# Mutating an antibody Fv against a TF-B3 domain-containing protein

The target was a TF-B3 domain-containing protein from Salicaceae, possibly a single domain of it: MEQVAMEKALSKSDATNNRMELPMESLRNFPIPDGQNYFEFVAMDTVDRPWEFKVSTRNEGKYKKPWMSGQWGSYAHEKGLKKGDRVKLIMQVEGNGVRSYRITAERNLAMGIWIPVEDFAS

The starting antibody Fv was: VH: QVQLVQSGAEVKKPGASVKVSCKASGYTGTIGQINWMRQAPGQGLEWMGWILLSDGDATYADKFQGRVTFTLDTSISTAYMELSRLRSDDTAVYYCARAIEDDDDDDPVKQIWGQGTLVTVSS VL: DVVMTQSPLSLPVTLGQPASISCRSSQSLLYNNRFNYLHWYLQKPGQSPQLLIYLASNRASGVPDRFSGSGSGTDFTLKISRVEAEDVGVYYCMQTFELPATFGQGTKLEIK

Structure prediction before any mutation:
């Protein structure tokens, strides 16, 4: 069964940098192994292109600050992402316990109607 | 059930400013936008712009750039539209509107509008 | 700005009969041969507008199936298969292809 592992409206920094700040509540869906501070995975986009991502935490201060990096910068550039675009990671736990991920990005023009960002890029 | 409740009618003189509130009741989330429209008496609808719920960044129709400001107070789930240097042709009903999503991604779009706020500009 | 032109501007209809409203845009609203950024609203007397159809042909939540939208590019049609008394009001098309978003001038539907 699919579930939303992460959903976020992008900041300008998220859309222009090589990493995105991950919502803290989403971190549970990217299980970082003991002994390290990152989790690597592949997400398939809406045209079944694979993208390699890395969710990591910074070992600073009292609270973890999770980020998604890896091919994030390339993904954001390729899809023409902008501030306010909605990115979702959709997760399915397979029969063998392995997680699989899909990524979507949507843009809300006026009146709250979300459209895939690929429909704006050319 | 989410509703958008707007502030009451206002009467203003030319040159004044007006600030209309739009309070969300019920769950609203932090993703998406609030759009503002107006409708002059007996006329059609006009889009004024939007404000992003995530960070309060606003986009304005060029016609209103420099006279309108959209703001948010997330602590009370309220959006505001302020229109300055009012003219008699700013007399209109002002609306806020928002799309909402439920838990089922397959459901059709649901969009809610505030009840409207009449602003009358007269000497 | 994209100009939206509706026809007719006044539409008297006999109860139970079909109705059709046309909307034409000054430029194509079709992006990537996939989505038309054209929407339809109904404003009933004394009420706020409500979304009927989005992306040319999708009914919004709670909209009866007697409403349908069609068309592509620059020419769009809203159809009501059997008009009911509650359908009285002003119908607007709206484009969100290009900012500023713009509405048609409205079509007033009345029962004659």
């Amino acid at each position: 069964m699919e579930q939303v592992a992460m959903e976020k409206a992008l900041s300008k920094s998220d859309a222009t940098n090589n990493r995105m700040e991950l919502p803290m509540e989403s971190l549970r869906n990217f299980p970082i192994p003991d002994g390290q501070n990152y989790f690597e995975f592949v997400a398939m986009d809406t045209v079944d292109r694979p993208w390699e991502f890395k969710v990591s935490t910074r070992n600073e201060g009292k609270y973890k600050k999770p980020w998604m990096s890896g091919q994030w910068g390339s993904y954001a550039h390729e899809k023409g992402l902008k501030k306010g675009d909605r990115v979702k990671l959709i997760m399915q736990v397979e029969g063998n316990g392995v997680r699989s991920y899909r990524i979507t990005a949507e843009r809300n023009l006026a009146m709250g109607i979300w459209i895939p960002v690929e429909d704006f890029a050319s | 059930q989410v509703q958008l409740v707007q502030s009451g009618a206002e009467v203003k003189k030319p040159g004044a400013s007006v600030k209309v509130s739009c309070k969300a009741s019920g769950y609203t989330g932090t993703i998406g936008q609030i759009n503002w429209m107006r409708q002059a008496p007996g006329q059609g609808l006009e889009w004024m712009g939007w404000i992003l719920l995530s960070d309060g960044d606003a986009t304005y129709a060029d016609k209103f750039q420099g006279r309108v400001t959209f703001t948010l107070d997330t602590s009370i789930s309220t959006a505001y539209m302020e229109l300055s240097r009012l003219r008699s042709d700013d007399t209109a009903v002002y609306y806020c509107a928002r799309a909402i999503e439920d838990d089922d991604d397959d459901d059709p779009v649901k969009q809610i509008w505030g009840q409207g706020t009449l602003v009358t500009v007269s000497s | 700005d994209v100009v939206m032109t509706q026809s007719p501007l006044s539409l008297p209809v006999t109860l139970g009969q079909p109705a059709s409203i046309s909307c034409r845009s000054s430029q194509s609203l079709l992006y990537n041969n996939r989505f038309n950024y054209l929407h339809w609203y109904l404003q009933k007397p004394g009420q706020s507008p409500q979304l009927l159809i989005y992306l040319a042909s999708n009914r919004a939540s709670g909209v009866p199936d007697r409403f349908s939208g069609s068309g592509s590019g620059t020419d769009f049609t809203l159809k009501i298969s059997r008009v009911e008394a509650e359908d009285v009001g002003v119908y607007y098309c709206m484009q969100t292809f290009e900012l500023p978003a713009t509405f048609g001038q409205g079509t007033k539907l009345e029962i004659k």

The structures and outcomes here were all computed rather than measured, so read every effect on binding as a prediction. HC and LC mark the antibody's heavy and light chains, and numbering runs sequentially along each chain instead of following an antibody scheme.

The site centered on target residues N108 to P116, two strands joined by a turn at M111. In the starting model, that methionine sat between the antibody chains, against HC N35, M37, Q111 and W113 and LC M94, while HC Q33, N35 and Q111 hydrogen-bonded to its backbone. Acidic HC residues paired with target K83 and R86, and the LC covered target L109, I113, I115, D119 and F120.

## Step 1: HC D57E + HC A99V

Carrying HC D57E + HC A99V, the binder was predicted to bind about as well as the starting design, which remained the running best. In CDR-H2, the longer glutamate kept the salt bridge to target K83 but lost the aspartate's packing against it. In CDR-H3, valine lay against target G112 as alanine had, and HC Q33 gained a hydrogen bond to that glycine's backbone.

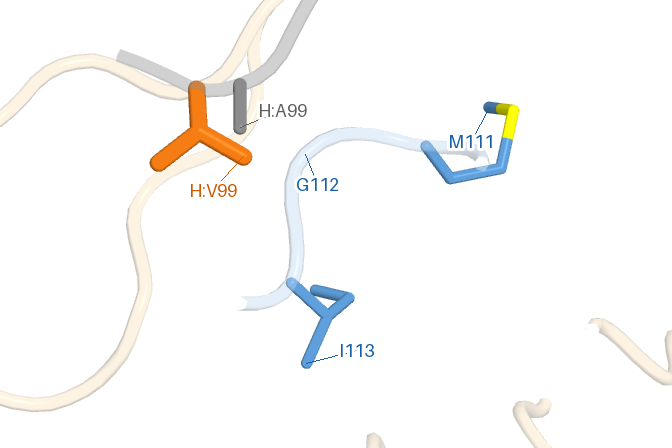
HC A99V is shown with the old side chain in gray, the new one in orange, and target M111, G112 and I113 in blue. The close-ups each come from a single predicted structure, whose polar contacts are dashed; a bond that most other predictions lack is treated as absent in the text.

## Step 2: HC N35S + LC A101F

Modeling suggested that HC N35S + LC A101F loosened binding versus the running best. HC N35 in CDR-H1 had hydrogen-bonded to and rested against target M111, while LC A101 in CDR-L3 had only grazed target A110. The variant could not be placed reliably. Serine may have been too short for the bond, or phenylalanine too large for the space.

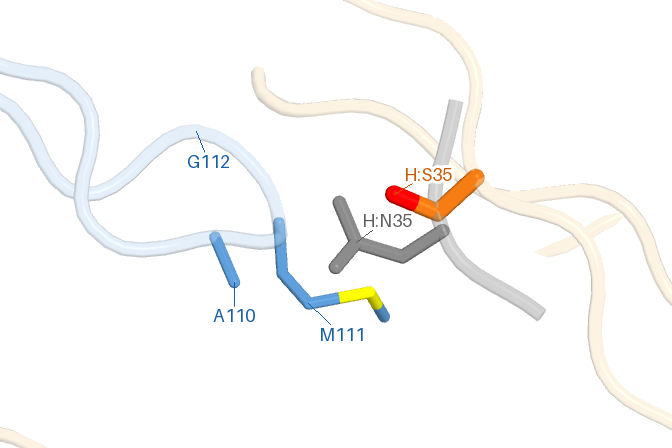
HC N35S is shown near target A110, M111 and G112.

## Step 3: HC L52E + HC D57E

When HC L52E + HC D57E went into the running best, predicted binding held roughly steady, and the pair was not kept. HC position 52 lost its faint contact with target K83 and G84, and HC E57 merely brushed the lysine that aspartate had paired with. That CDR-H2 salt bridge therefore seemed dispensable, at least in this combination.

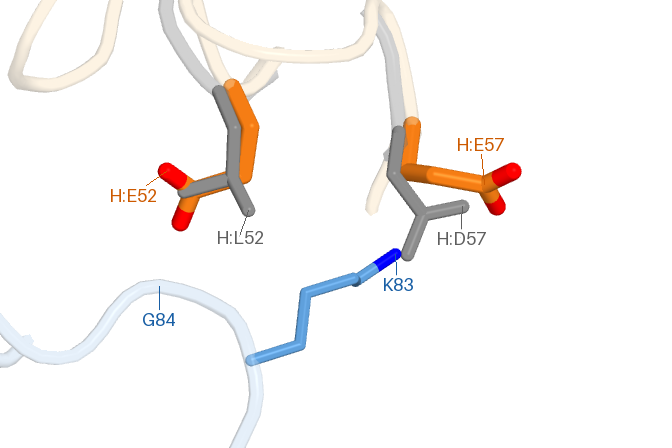
HC L52E + HC D57E is shown beside target K83 and G84.

## Step 4: HC Q111F + LC Y31I

With HC Q111F + LC Y31I, the binder's predicted binding was impaired relative to the running best. HC Q111 in CDR-H3 had hydrogen-bonded to the backbone of target M111. LC Y31 in CDR-L1 had lain against target D119 and F120, bonding to the latter's backbone. No dependable pose emerged, but neither new side chain can form such bonds, so either mutation could have been costly.

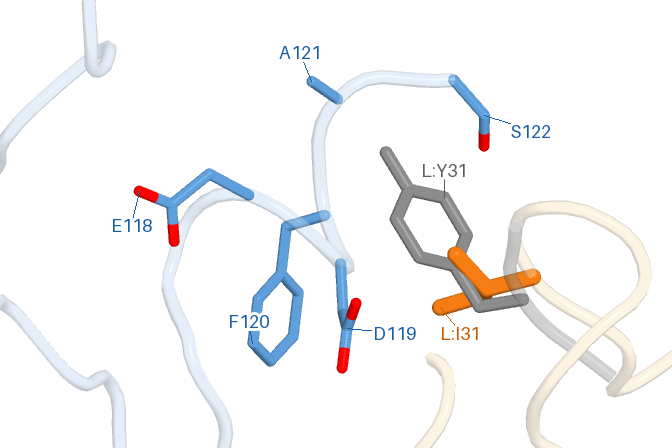
LC Y31I is shown with target E118 through S122.

## Step 5: HC Q111V + LC Y31I

The calculations indicated that HC Q111V + LC Y31I weakened binding compared with the running best. Again the binder's placement was uncertain. Using the smaller valine next to target M111 did not rescue the pair, which suggested that phenylalanine's bulk had not been the whole problem. Loss of the glutamine amide and the shared LC mutation both remained possible causes.

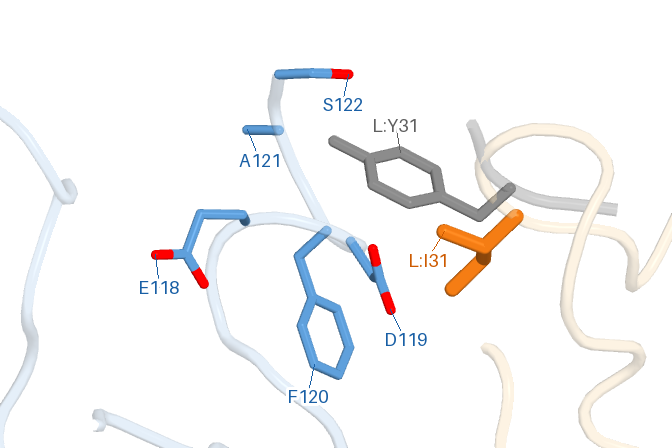
LC Y31I appears beside target D119, F120 and their neighbors.

## Step 6: HC L52V

Once HC L52V was introduced into the running best, predicted binding declined. The leucine had made only glancing contact with target K83 and G84, and the variant gave no trustworthy pose. Since glutamate had been tolerated here alongside HC D57E, leucine itself did not look essential. The contacts did not explain this result.

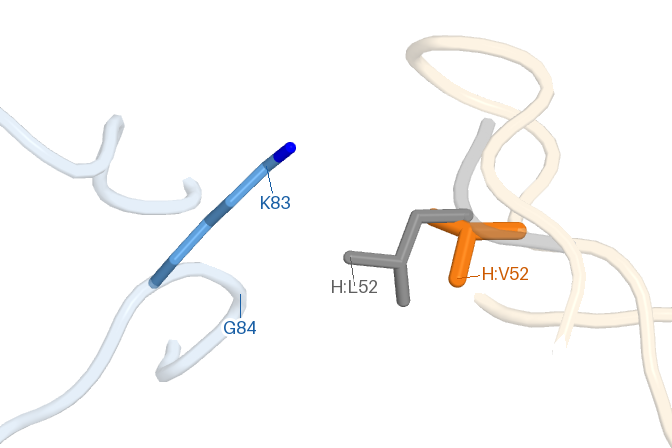
HC L52V is shown near target K83 and G84.

## Step 7: HC L52Q + LC H39F

Carrying HC L52Q + LC H39F, the binder was expected to bind less well than the running best. HC L52 had sat at the edge of the site, whereas LC H39 in CDR-L1 had pressed against target I113. Phenylalanine can suit an isoleucine neighbor, but it is larger than histidine and lacks its polar atoms. With two mutations and no reliable complex, the cause stayed open.

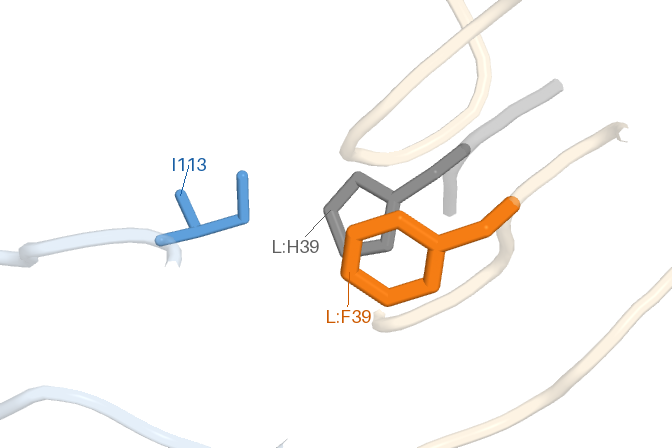
LC H39F is shown next to target I113.

## Step 8: HC A99V

The modeled complex suggested that HC A99V alone greatly tightened binding versus the running best, and it became the new running best. Like alanine, valine contacted target G112, and HC Q33 again picked up a hydrogen bond to that residue's backbone. Glycine has no side chain, so a slightly larger hydrophobic partner plausibly filled spare room beside the turn.

The same contacts had appeared in step 1 without a net benefit. That implied HC D57E had offset the gain, and showed that the added hydrogen bond was no guarantee of improvement.

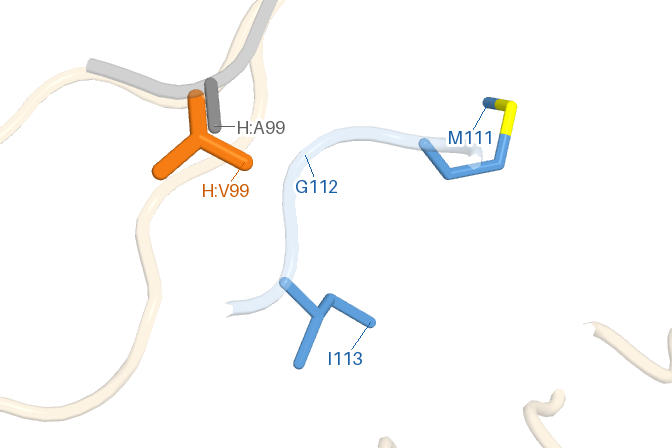
HC A99V is shown against target M111, G112 and I113.

## Step 9: HC N35F + LC N32W

When HC N35F + LC N32W was added to the running best, now containing HC V99, predicted binding fell sharply. Both asparagines had hydrogen-bonded to the target backbone, HC N35 at M111 and LC N32, in CDR-L1, at D119 and A121. No convincing pose was found. The large rings probably sacrificed those bonds, and phenylalanine may also have crowded the methionine pocket.

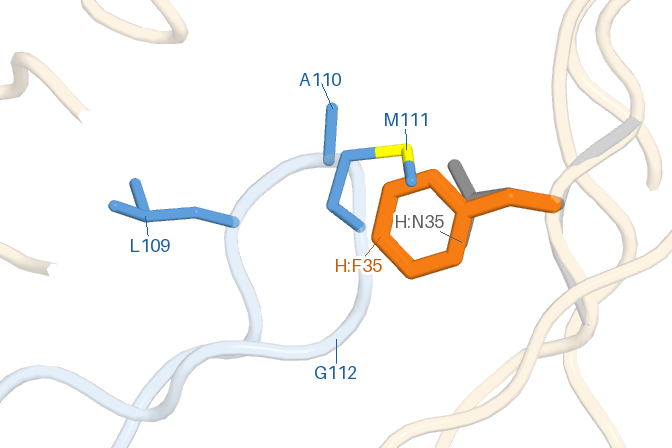
HC N35F is laid onto the earlier design's pose, near target L109 through G112.

## Step 10: HC Q33R

With HC Q33R, the binder was severely impaired in predicted binding relative to the running best. This CDR-H1 glutamine had nestled against target N108 and G112 and bonded to the backbone of target L109, M111 and G112. The variant had no dependable pose. Glutamine's side chain both donates and accepts hydrogen bonds, so the longer, charged, donor-only arginine likely could not reproduce that network.

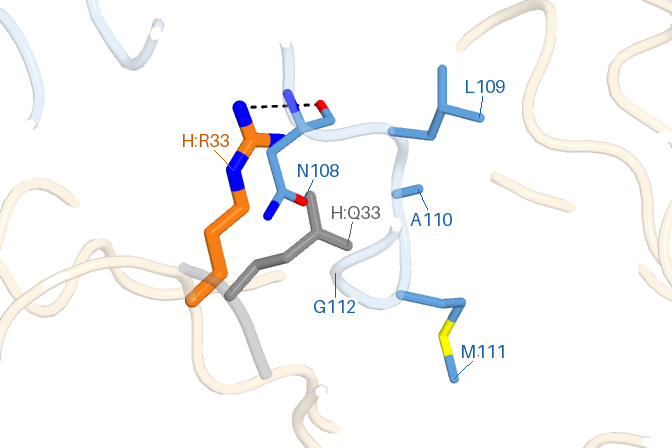
HC Q33R is shown with target N108 through G112.

## Step 11: HC I31D + LC N32R

The model suggested that HC I31D + LC N32R made binding much looser than in the running best. HC I31 in CDR-H1 had packed against target E7, K8 and W114. Aspartate lost that packing and put a negative charge near target E7. LC R32 still bonded to the target backbone, now at D119, F120 and S122, and also leaned on target S122. The HC mutation looked the likelier cause, though it was not tested alone.

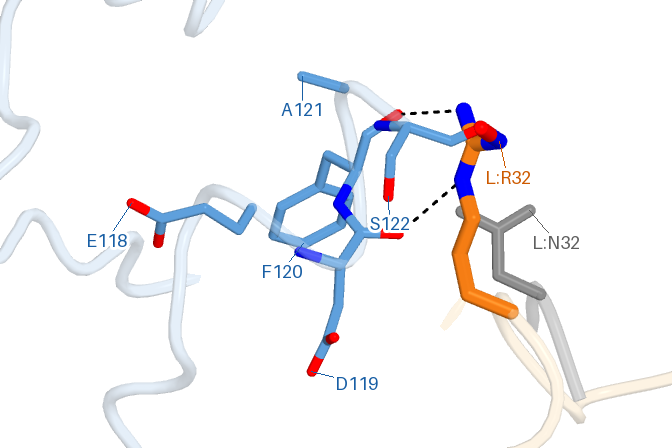
LC N32R is shown beside target E118 through S122.

## Step 12: HC Q111Y + LC A101M

On introducing HC Q111Y + LC A101M into the running best, computed binding dropped steeply. HC Q111 had bonded to the backbone of target M111, and LC A101 had just reached target A110. The variant could not be positioned with confidence. Both mutations added bulk around the target's turn, so crowding was a reasonable guess, as was loss of the amide.

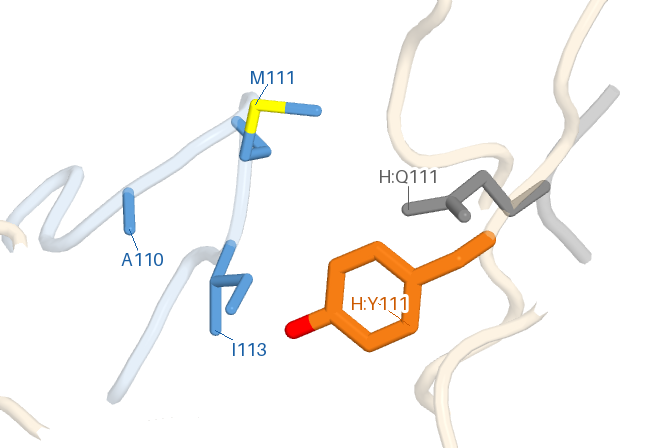
HC Q111Y is shown near target A110, M111 and I113.

## Step 13: HC Q33K + LC Y37W

Bearing HC Q33K + LC Y37W, the binder was predicted to bind far more weakly than the running best. HC Q33 had gripped the backbone of the target's turn, and LC Y37 in CDR-L1 had covered target L109, I115 and F120. No reliable pose resulted. Lysine may have shared arginine's difficulty at HC position 33, although the larger tryptophan could also have contributed.

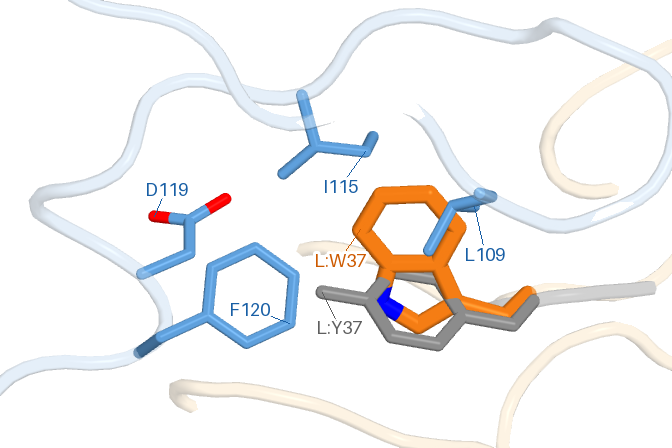
LC Y37W is overlaid on the earlier design's pose, with target L109, I115, D119 and F120.

## Step 14: HC W50M + HC A97I

Modeling indicated that HC W50M + HC A97I greatly loosened binding versus the running best. HC W50 in CDR-H2 had offered its broad ring to target A110, while HC A97 at the base of CDR-H3 had scarcely met target M111. The new arrangement was uncertain. Methionine may have supported the alanine poorly, or isoleucine may have intruded into the pocket.

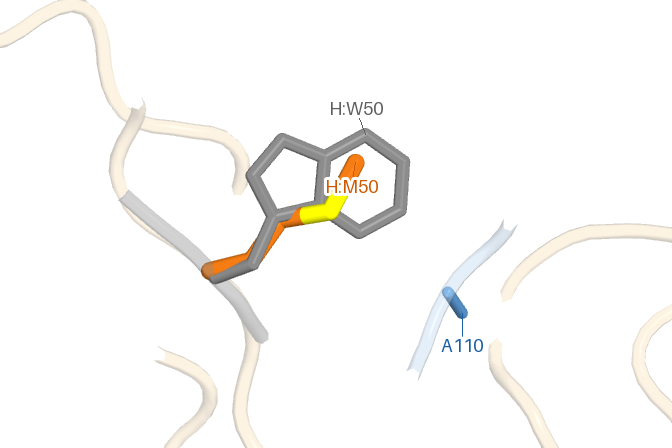
HC W50M is placed on the earlier design's pose, beside target A110.

## Step 15: LC Y54W

When LC Y54W entered the running best, predicted binding stayed about level, and the mutation was not carried forward. Either aromatic ring at this framework position rested on target I113. Elsewhere, HC I31 gained contact with target R86, and HC E101 no longer sat close to the like-charged target E7. Those changes may have been balanced by losing the salt bridge from HC D105 to target K88 and the packing of LC F35 on target P116.

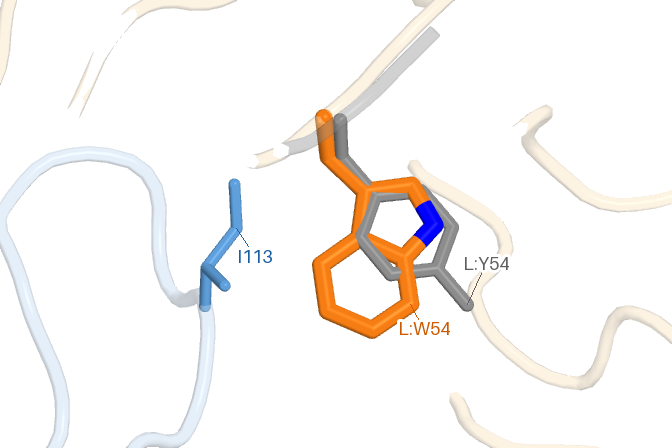
LC Y54W is shown next to target I113.

## Step 16: HC E101S + LC Y31I

Carrying HC E101S + LC Y31I, the binder fell far below the running best in modeled binding. HC E101 in CDR-H3, despite lying near target E7, had formed a salt bridge with target R86 and a hydrogen bond with target W114. Serine hardly reached the arginine. LC I31 still touched target D119 but lost both the packing and the backbone bond at target F120. Either set of losses could have mattered.

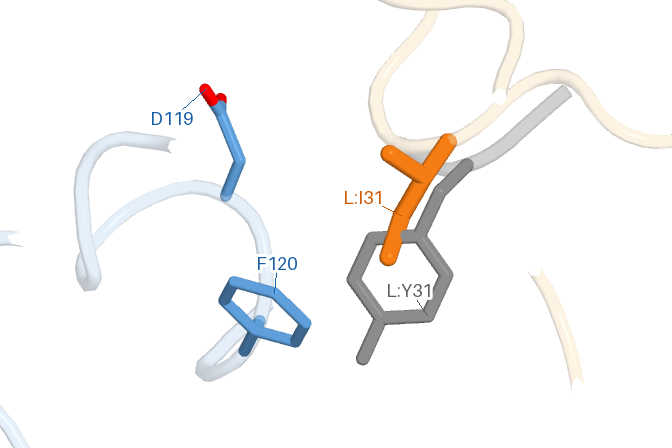
LC Y31I is shown with target D119 and F120.

## Step 17: HC P108S + LC Y37I

The modeled complex suggested that HC P108S + LC Y37I tightened binding versus the running best, and both mutations were kept. HC position 108 in CDR-H3 made no consistent target contact as either residue. LC I37 retained target L109 but gave up target I115 and F120, and HC D105 lost its salt bridge to target K88.

These losses did not explain an improvement. Removing proline might have relaxed the loop, or isoleucine might have fitted the leucine better, but neither mutation was isolated.

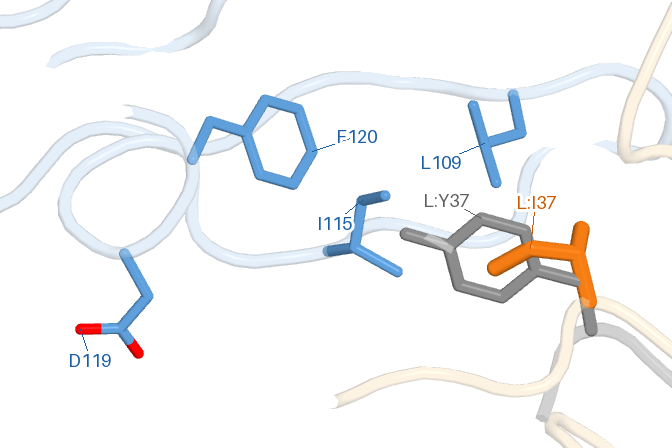
LC Y37I is shown near target L109, I115, D119 and F120.

## The overall best: HC A99V + HC P108S + LC Y37I

The best design combined the mutations from steps 8 and 17: VH: QVQLVQSGAEVKKPGASVKVSCKASGYTGTIGQINWMRQAPGQGLEWMGWILLSDGDATYADKFQGRVTFTLDTSISTAYMELSRLRSDDTAVYYCARVIEDDDDDDSVKQIWGQGTLVTVSS VL: DVVMTQSPLSLPVTLGQPASISCRSSQSLLYNNRFNILHWYLQKPGQSPQLLIYLASNRASGVPDRFSGSGSGTDFTLKISRVEAEDVGVYYCMQTFELPATFGQGTKLEIK

It was predicted to bind far better than the starting Fv, although confidence in its modeled interface was only moderate.

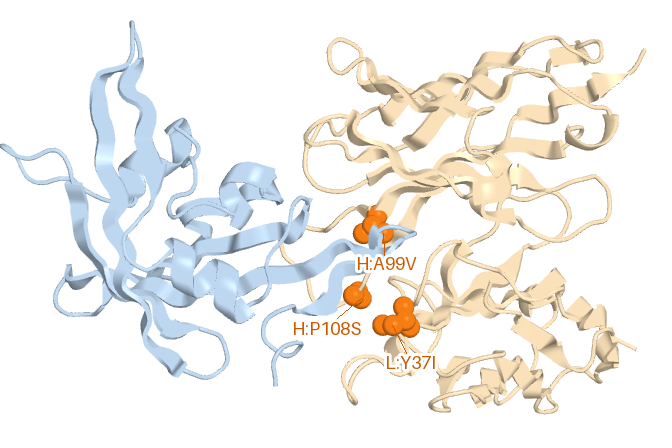
The whole final complex is shown with the target in pale blue, the binder in pale orange, and the side chains of HC A99V + HC P108S + LC Y37I as orange spheres.

## What this target wants from a binder

The predictions favored a hydrophobic pocket for the target's turn, with neutral amides to bond to its backbone. HC M37, HC W113 and LC M94 surrounded target M111, HC W47 and W50 supported target A110, and HC Q33, N35 and Q111 supplied the amides. The clearest single gain came from valine at HC position 99, against target G112.

Around that core, the favored design kept hydrophobic HC I31 against target W114, acidic HC D55 and D57 by target K83, and HC E101 by target R86. It also kept aromatic LC Y31 on target F120 and basic LC R34 by target D119. LC position 54 accepted tyrosine or tryptophan, and LC I37 was favored together with HC S108.

The predictions argued most directly against HC Q33R and HC L52V, and against adding HC D57E to HC A99V. They also disfavored replacing HC N35, Q111, W50 or E101, putting an acid at HC position 31, enlarging LC A101, and using LC Y31I, though those warnings all came from paired mutations.